The target is a thioesterase from Mesorhizobium.

Target sequence: MSIASPFISEPMEIQREWCGAAEQLANAYYNVVFDRGAEGAFESLGMGTGYTQRRGLSFYTAEAHVCFIRPLHAGDQVVVKFQILDFDEKRIRSYQEIHHLDGWLAATTEVMSLHVDLDGPRVVPFPDDVKERLDAMAAAHATLPLPERAGRHIEIS

Starting minibinder: MRELIRDAISGALQFLAGGRVARVIIELVFPDGKRIIFDLVNPFADEEVAKDASGPREPLKPTSPNELVFNFTVDDSLEEAVDFALEAVRR

Structure prediction before any mutation:
């Protein structure tokens, strides 16, 4: 069974409601695009829609490194590429790129995410079924080149 | 320029405002290869997040003449941080 490497989202349109002056996407709303772009990847890990409702488990962002390269505007069509950089029993370090459909890179983010039991809250290990899928996805993504804009400031120690 | 800097710092402060995010690094990349980097930390981040985040944090330093680096904390004034960064950029 082939695992997408990197994972690539369905196209999304930049919403006017996310934009400020000159209809330019406000920096704070890039996280909305990154989050929506990663949903399919987390779905394939077994951590998609309903994961929190059924299991009481979620993710917190601990650290982020965001590069803003070329501004996006309302109406722009984009895809998000997602790859796992590394992980351990309770943490994922991931990397995403927002690409305009014309082919250019708009922004990147490297994130360290902590797996959390919301009935605490507290950081907890991934369930075994998720861990197995995470192992497989990470192995598939390990064949990708190390991204230029990742691995400088954030690490799982 | 002011609006770009404000948007970057404001966005990072908003990201940190939930109390769970320990650090946000914002990098503005320009066509000429120059970069403006804002390293913002929350020394009051949730203890569970802080324990499992990256190790000890030292202020970022420029790694090349093309980098301008600013180090702020969550309790710095937005407008003072913007004024400080803008003045340095205009040099």
């Amino acid at each position: 069974m082939s695992i997408a490497s990197p994972f690539i989202s369905e196209p999304m349109e930049i919403q006017r409601e996310w934009c400020g002056a000159a209809e330019q996407l406000a920096n704070a709303y890039y996280n909305v695009v990154f989050d929506r772009g990663a949903e399919g990847a987390f779905e394939s890990l077994g951590m998609g829609t309903g994961y929190t409702q059924r299991r009481g488990l979620s993710f917190y962002t601990a650290e982020a490194h965001v590069c803003f390269i070329r501004p996006l505007h309302a109406g722009d069509q984009v895809v998000v590429k997602f790859q796992i950089l590394d992980f351990d029993e309770k943490r994922i370090r991931s990397y995403q790129e927002i690409h305009h459909l014309d082919g250019w890179l708009a922004a990147t983010t490297e994130v360290m995410s902590l797996h959390v039991d919301l009935d605490g809250p507290r950081v907890v290990p991934f369930p075994d079924d998720v861990k197995e899928r995470l192992d497989a996805m990470a192995a598939a993504h390990a064949t990708l080149p190390l991204p230029e804009r990742a691995g400088r400031h954030i690490e799982i120690s | 320029m002011r609006e770009l800097i404000r948007d970057a710092i404001s966005g990072a402060l908003q990201f940190l405002a939930g109390g769970r995010v320990a650090r946000v690094i914002i990098e503005l990349v320009f066509p000429d290869g120059k970069r403006i980097i804002f390293d913002l930390v929350n020394p009051f981040a949730d203890e569970e997040v802080a324990k499992d985040a990256s190790g000890p944090r030292e202020p970022l330093k420029p790694t090349s003449p093309n980098e301008l680096v600013f180090n702020f904390t969550v309790d710095d004034s937005l407008e003072e941080a913007v004024d400080f960064a803008l003045e340095a950029v205009r040099r």

Every structure here is computed, and binding outcomes are judged from those models rather than measured.

Problem: The binder's first strand takes proline in place of Val29, which pairs backbones with target Phe68 and touches Ile69. Is this a weaker binder?

Solution: Not weaker, just equivalent in prediction, so the parent sequence stays. Proline only grazes both residues, suggesting that this end of the pairing is dispensable.

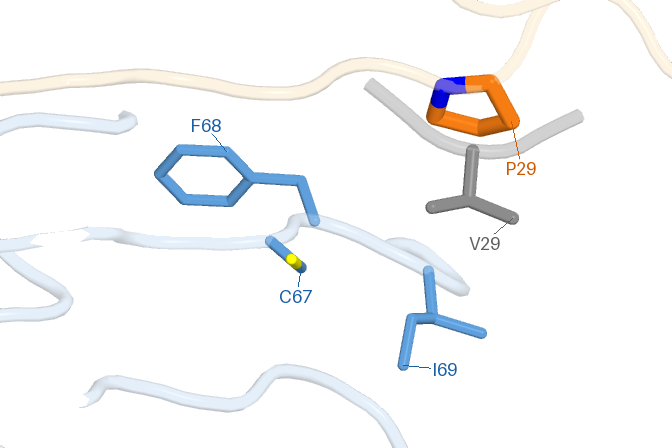
Proline (orange) in place of Val29 (gray), with target Cys67, Phe68 and Ile69 (blue). Here and below, any dashes link polar atoms that lie close in one sampled model; the text counts only contacts that most of the models share.

Problem: Binder loop residue Arg20 hydrogen-bonds to target Tyr60 and rests against it. With phenylalanine in its place, is binding tightened or loosened?

Solution: Neither, by prediction, and arginine stays. The ring meets target Tyr60 and Pro121, perhaps offsetting the lost hydrogen bond.

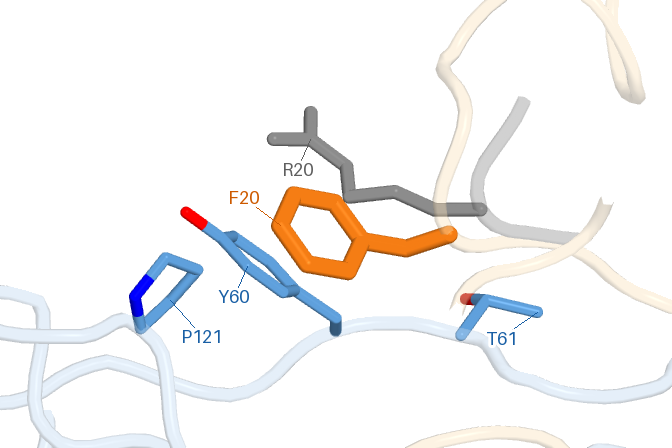
Phenylalanine in place of Arg20, with target Tyr60, Thr61 and Pro121.

Problem: Asp52, in the binder's second helix, salt-bridges target Lys90, bonds through its backbone to Arg91, and touches Leu114 and Val123. Binder loop residue Lys61 has no lasting contact. What happens with asparagine in place of Asp52 and glutamate in place of Lys61?

Solution: Predicted binding goes up, and this becomes the parent sequence. Asparagine trades the salt bridge for a hydrogen bond and keeps the other contacts, while glutamate finds no steady partner. The contacts don't explain the gain, and neither mutation can be credited alone.

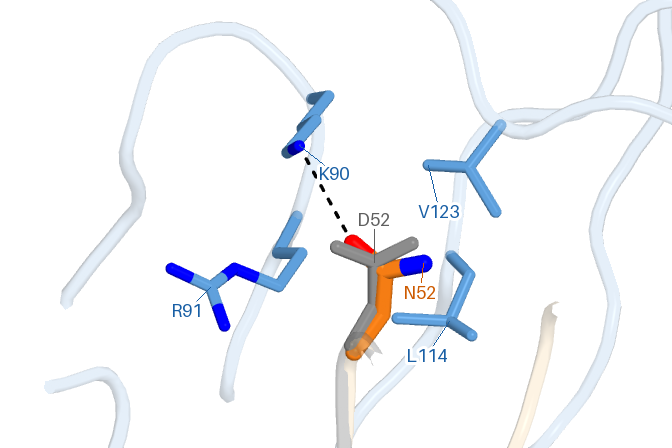
Asparagine in place of Asp52, with target Lys90, Arg91, Leu114 and Val123.

Problem: Glu48, in the same binder helix, lies against target Arg122 and Val123 and hydrogen-bonds to the latter's backbone. Does binding survive serine in its place intact?

Solution: No, it is predicted to weaken, and glutamate stays. Serine only brushes target Leu114 and Val123, and is probably too short to make the bond.

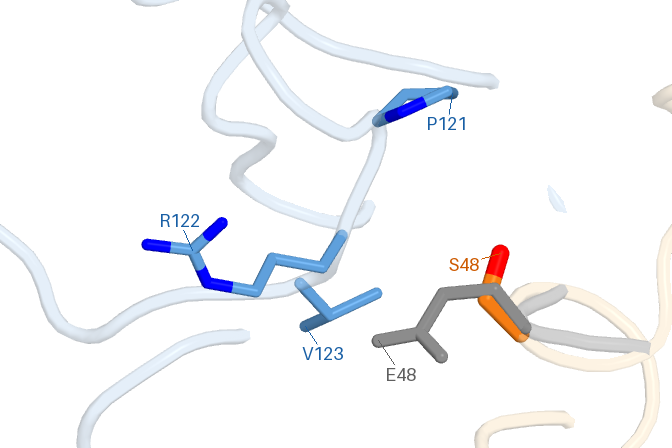
Serine in place of Glu48, with target Pro121, Arg122 and Val123.

Problem: In the binder's loops, Ala22 pairs backbones with target Ala62, and Ala53 touches target Glu63. With proline in place of Ala22 and serine in place of Ala53, is affinity lost or gained?

Solution: Much predicted affinity is lost, and neither is kept. Both retain their neighbours, but the backbone bond disappears. Proline, lacking an amide hydrogen, is the likelier cause.

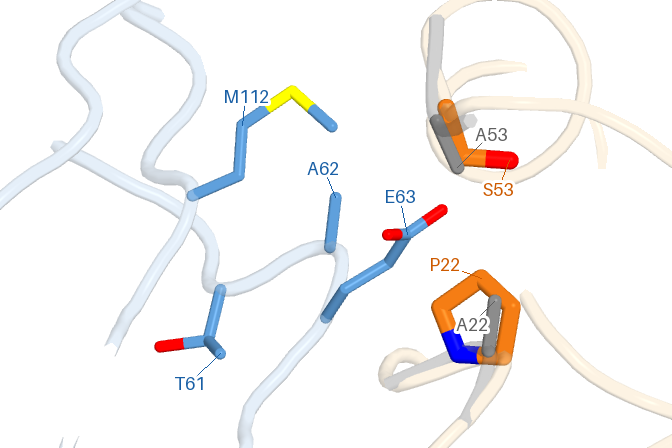
Proline in place of Ala22 and serine in place of Ala53, with target Ala62 and Glu63.

Problem: Gln14, in the binder's first helix, just grazes target Ala28. Does glutamate in its place make a weaker binder?

Solution: No, the two are modelled as equivalent, and glutamine stays. The contact remains marginal, probably too slight for charge to matter.

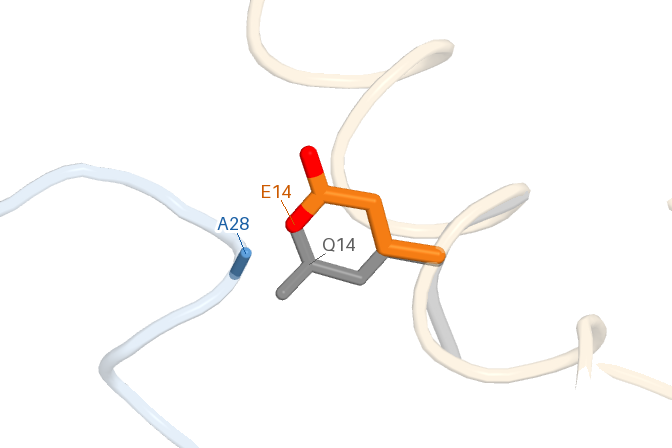
Glutamate in place of Gln14, with target Ala28.

Problem: The binder takes leucine in place of Val29, beside target Phe68 and Ile69, and aspartate in place of Glu48, beside target Arg122 and Val123. Is binding tightened or loosened?

Solution: Loosened, by prediction, so both are dropped. Each keeps its contacts, leaving the loss unexplained, though the shorter aspartate may bond less comfortably.

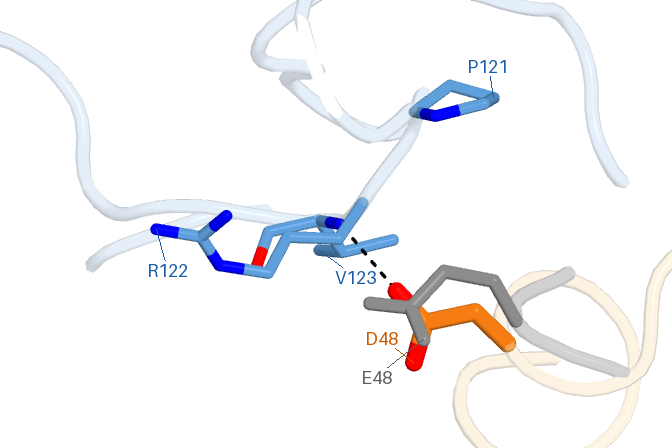
Aspartate in place of Glu48, with target Pro121, Arg122 and Val123.

Problem: On the binder's first strand, Arg23 pairs backbones with target Ala64. Binder Glu27 pairs with target Val66 and Phe68, hydrogen-bonds to His65 and touches Cys67. What happens with glutamine in place of both Arg23 and Glu27?

Solution: Computed binding goes down, and the parent sequence stands. Those contacts persist, and Gln23 adds a hydrogen bond to target His153. Losing Glu27's charge may hurt, but the contacts don't settle it.

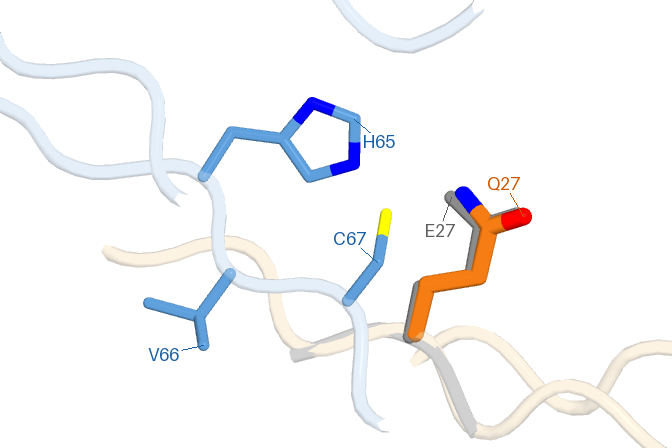
Glutamine in place of Glu27, with target His65, Val66 and Cys67.

Problem: Phe15, in the binder's first helix, nestles against target Asn31, Thr61 and Ala64, the last also Arg23's backbone partner. Does binding survive leucine in place of Phe15 and lysine in place of Arg23?

Solution: Yes, it is predicted intact, though neither is adopted. Leucine only skims target Asn31, while lysine adds bonds to the backbones of target Ala62 and His153 and touches Glu63. Gains may balance losses.

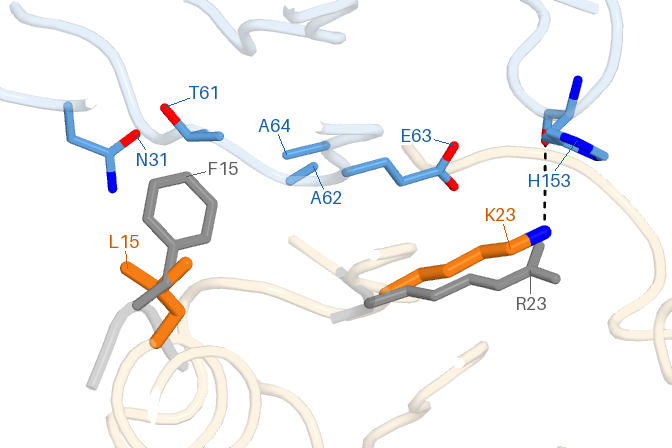
Leucine in place of Phe15 and lysine in place of Arg23, with target Asn31, Glu63, Ala64 and His153.

Problem: Binder strand residue Ile25 pairs backbones with target Ala64 and Val66 and leans on His65 and His153. With asparagine in its place, and glutamine in place of Glu48 beside target Arg122 and Val123, is affinity lost or gained?

Solution: Predicted affinity falls sharply, and both are discarded. Glutamine keeps its contacts. Asparagine keeps the pairing and hydrogen-bonds to target His65, but leaves His153. Lost hydrophobic packing, lost charge or both could be responsible.

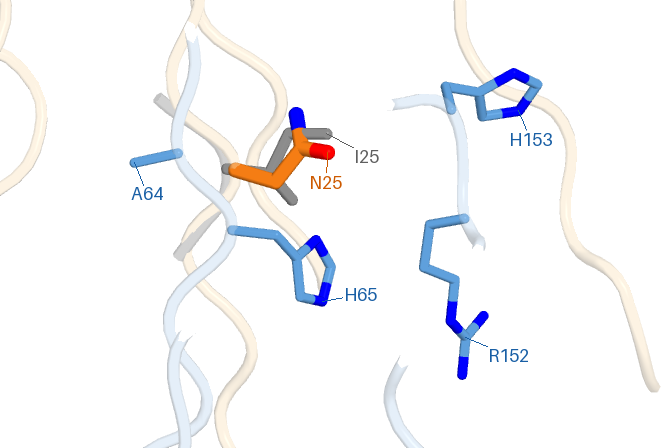
Asparagine in place of Ile25, with target Ala64, His65 and His153.

Problem: The binder takes valine in place of Glu27, partner of target His65, and histidine in place of Leu60, a loop residue against target His153. Is it a weaker binder?

Solution: Yes, far weaker in prediction, and neither is kept. No reliable binding arrangement emerges, so new contacts are unknown. Valine's inability to hydrogen-bond through its side chain may contribute.

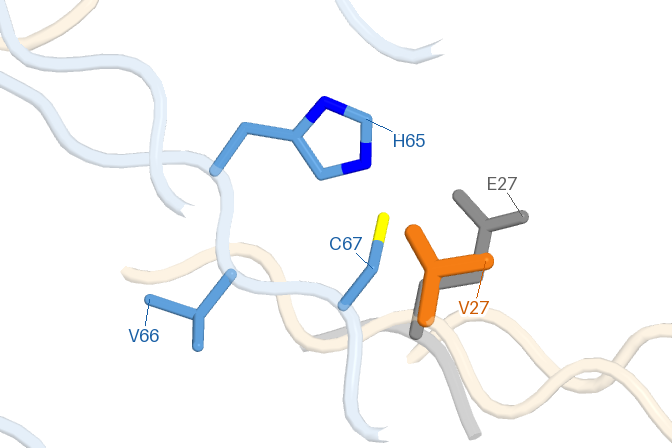
Valine in place of Glu27, overlaid on the earlier pose, with target His65, Val66 and Cys67.

Problem: Binder Arg20 now simply rests on target Tyr60. With lysine in its place, is binding tightened or loosened?

Solution: Seemingly neither, as computed, and arginine stays. Lysine also rests there, suggesting that a long chain serves as well as a ring.

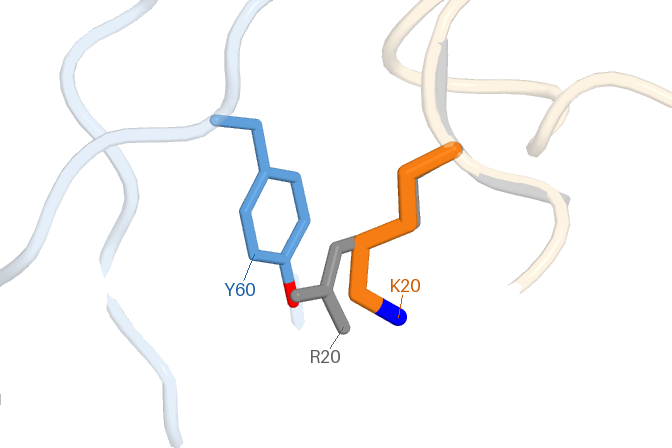
Lysine in place of Arg20, with target Tyr60.

Problem: Binder loop residue Ser54 hydrogen-bonds to target Glu63 and the backbone of Glu155. What happens with leucine in its place, plus aspartate in place of Arg20 beside target Tyr60?

Solution: Predicted binding drops steeply, and the parent sequence stands. The binder cannot be placed with confidence. Leucine may disrupt a tight polar site, though aspartate could share the blame.

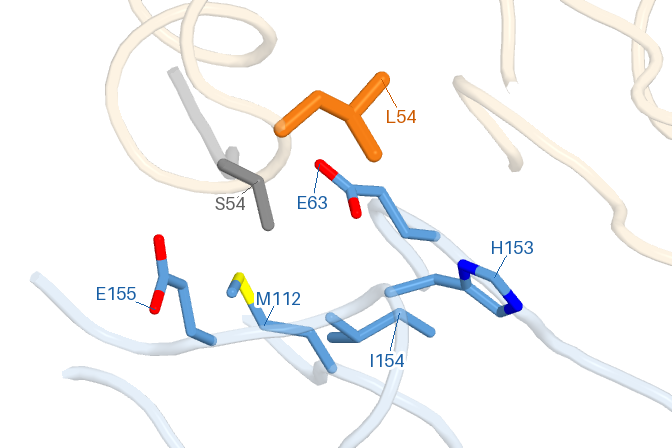
Leucine in place of Ser54, overlaid on the earlier pose, with target Glu63 and Glu155.

Problem: Binder Ala53 touches target Glu63. Does binding survive serine in its place as the sole mutation?

Solution: Yes, it is predicted intact, and alanine stays. Serine keeps the contact. This points to proline in place of Ala22 as the cause of that earlier pair's large loss.

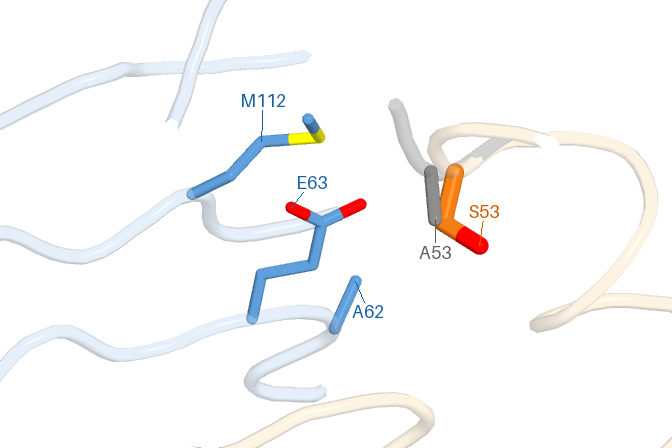
Serine in place of Ala53, with target Ala62, Glu63 and Met112.

Problem: Binder Arg23 pairs backbones with target Ala64. With glutamate in its place, is affinity lost or gained?

Solution: Predicted affinity is gained, and this becomes the parent sequence. Despite the like charge of nearby target Glu63, glutamate keeps the pairing and hydrogen-bonds to target His153. Binder Arg57 now also bonds to and rests on that histidine, so this network plausibly outweighs the repulsion.

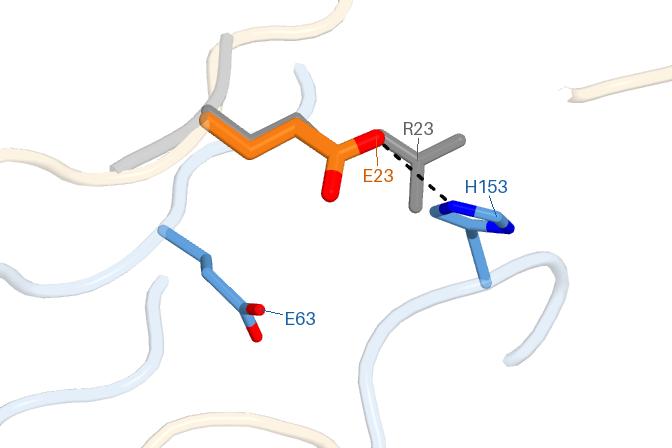
Glutamate in place of Arg23, with target Glu63 and His153.

Problem: Asp7, in the binder's first helix, grazes target Asn27, while Glu67, in its third strand, salt-bridges target Arg152. With glutamate in place of Asp7 and aspartate in place of Glu67, is binding tightened or loosened?

Solution: Greatly loosened, by prediction, and both are dropped. The modelled complex is too uncertain to read. A shorter acid might miss target Arg152, but neither mutation is tested alone.

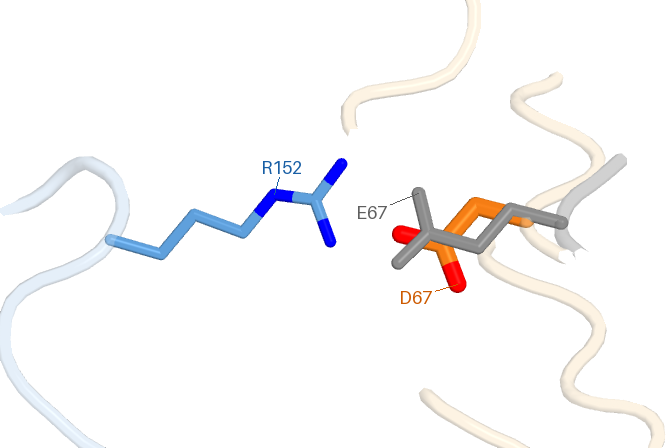
Aspartate in place of Glu67, overlaid on the earlier pose, with target Arg152.

Problem: The binder takes phenylalanine in place of Glu27, partner of target His65, and leucine in place of Asp46, a loop residue without lasting target contact. What happens to binding?

Solution: It is predicted to fall heavily, and neither is kept. No dependable docking emerges. Every design replacing Glu27 fares worse, suggesting that its carboxylate matters, although each carries a second mutation.

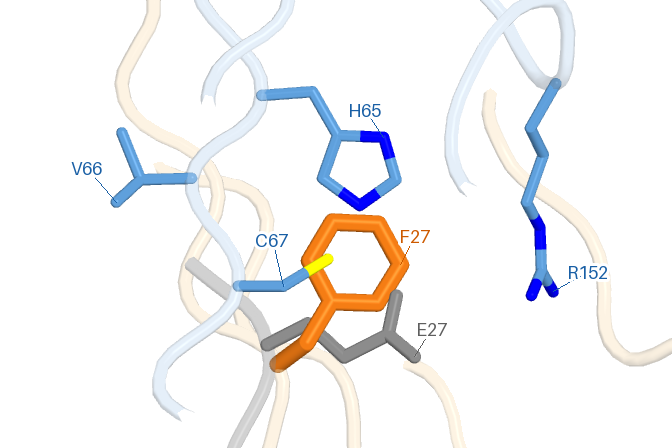
Phenylalanine in place of Glu27, overlaid on the earlier pose, with target His65, Cys67 and Arg152.

The best design carries glutamate in place of Arg23, asparagine in place of Asp52 and glutamate in place of Lys61. It is predicted to bind far better than the start, with a confidently modelled interface.

Final sequence: MRELIRDAISGALQFLAGGRVAEVIIELVFPDGKRIIFDLVNPFADEEVAKNASGPREPLEPTSPNELVFNFTVDDSLEEAVDFALEAVRR

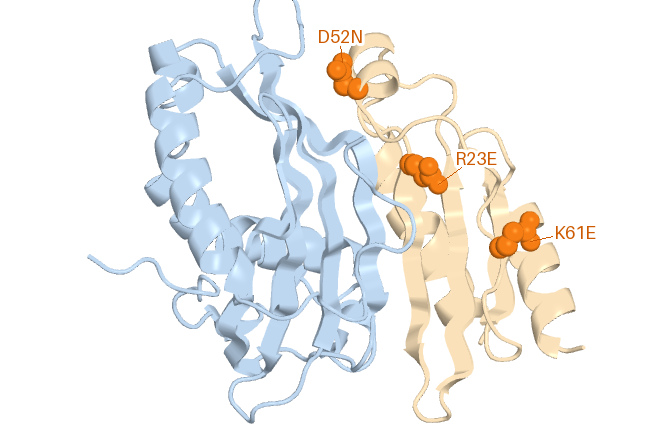
The final complex, with the target pale blue, the binder pale orange and mutated side chains as orange spheres.

The predictions favor a binder whose residues 22 to 29 pair backbones with the target strand from Ala62 to Phe68. Along it they favor Glu23 facing target His153, and probably hydrophobic Ile25 and acidic Glu27 beside target His65.

On the binder's second helix, they favor a long acid at 48 to reach the backbone of target Val123. Neutral Asn52 beside target Lys90 is favored together with binder Glu61, whose backbone bonds to target Arg152 in the final model. Small, polar Ser54 and the salt-bridging Glu67 of the binder look worth keeping, on evidence from paired mutations only.

Binder positions 14, 29 and 53 tolerate the single mutations tried, and 20 accepts phenylalanine or lysine. The predictions discourage proline at 22, a short side chain at 48 and, less certainly, a polar residue at 25 or hydrophobic ones at 27 and 54.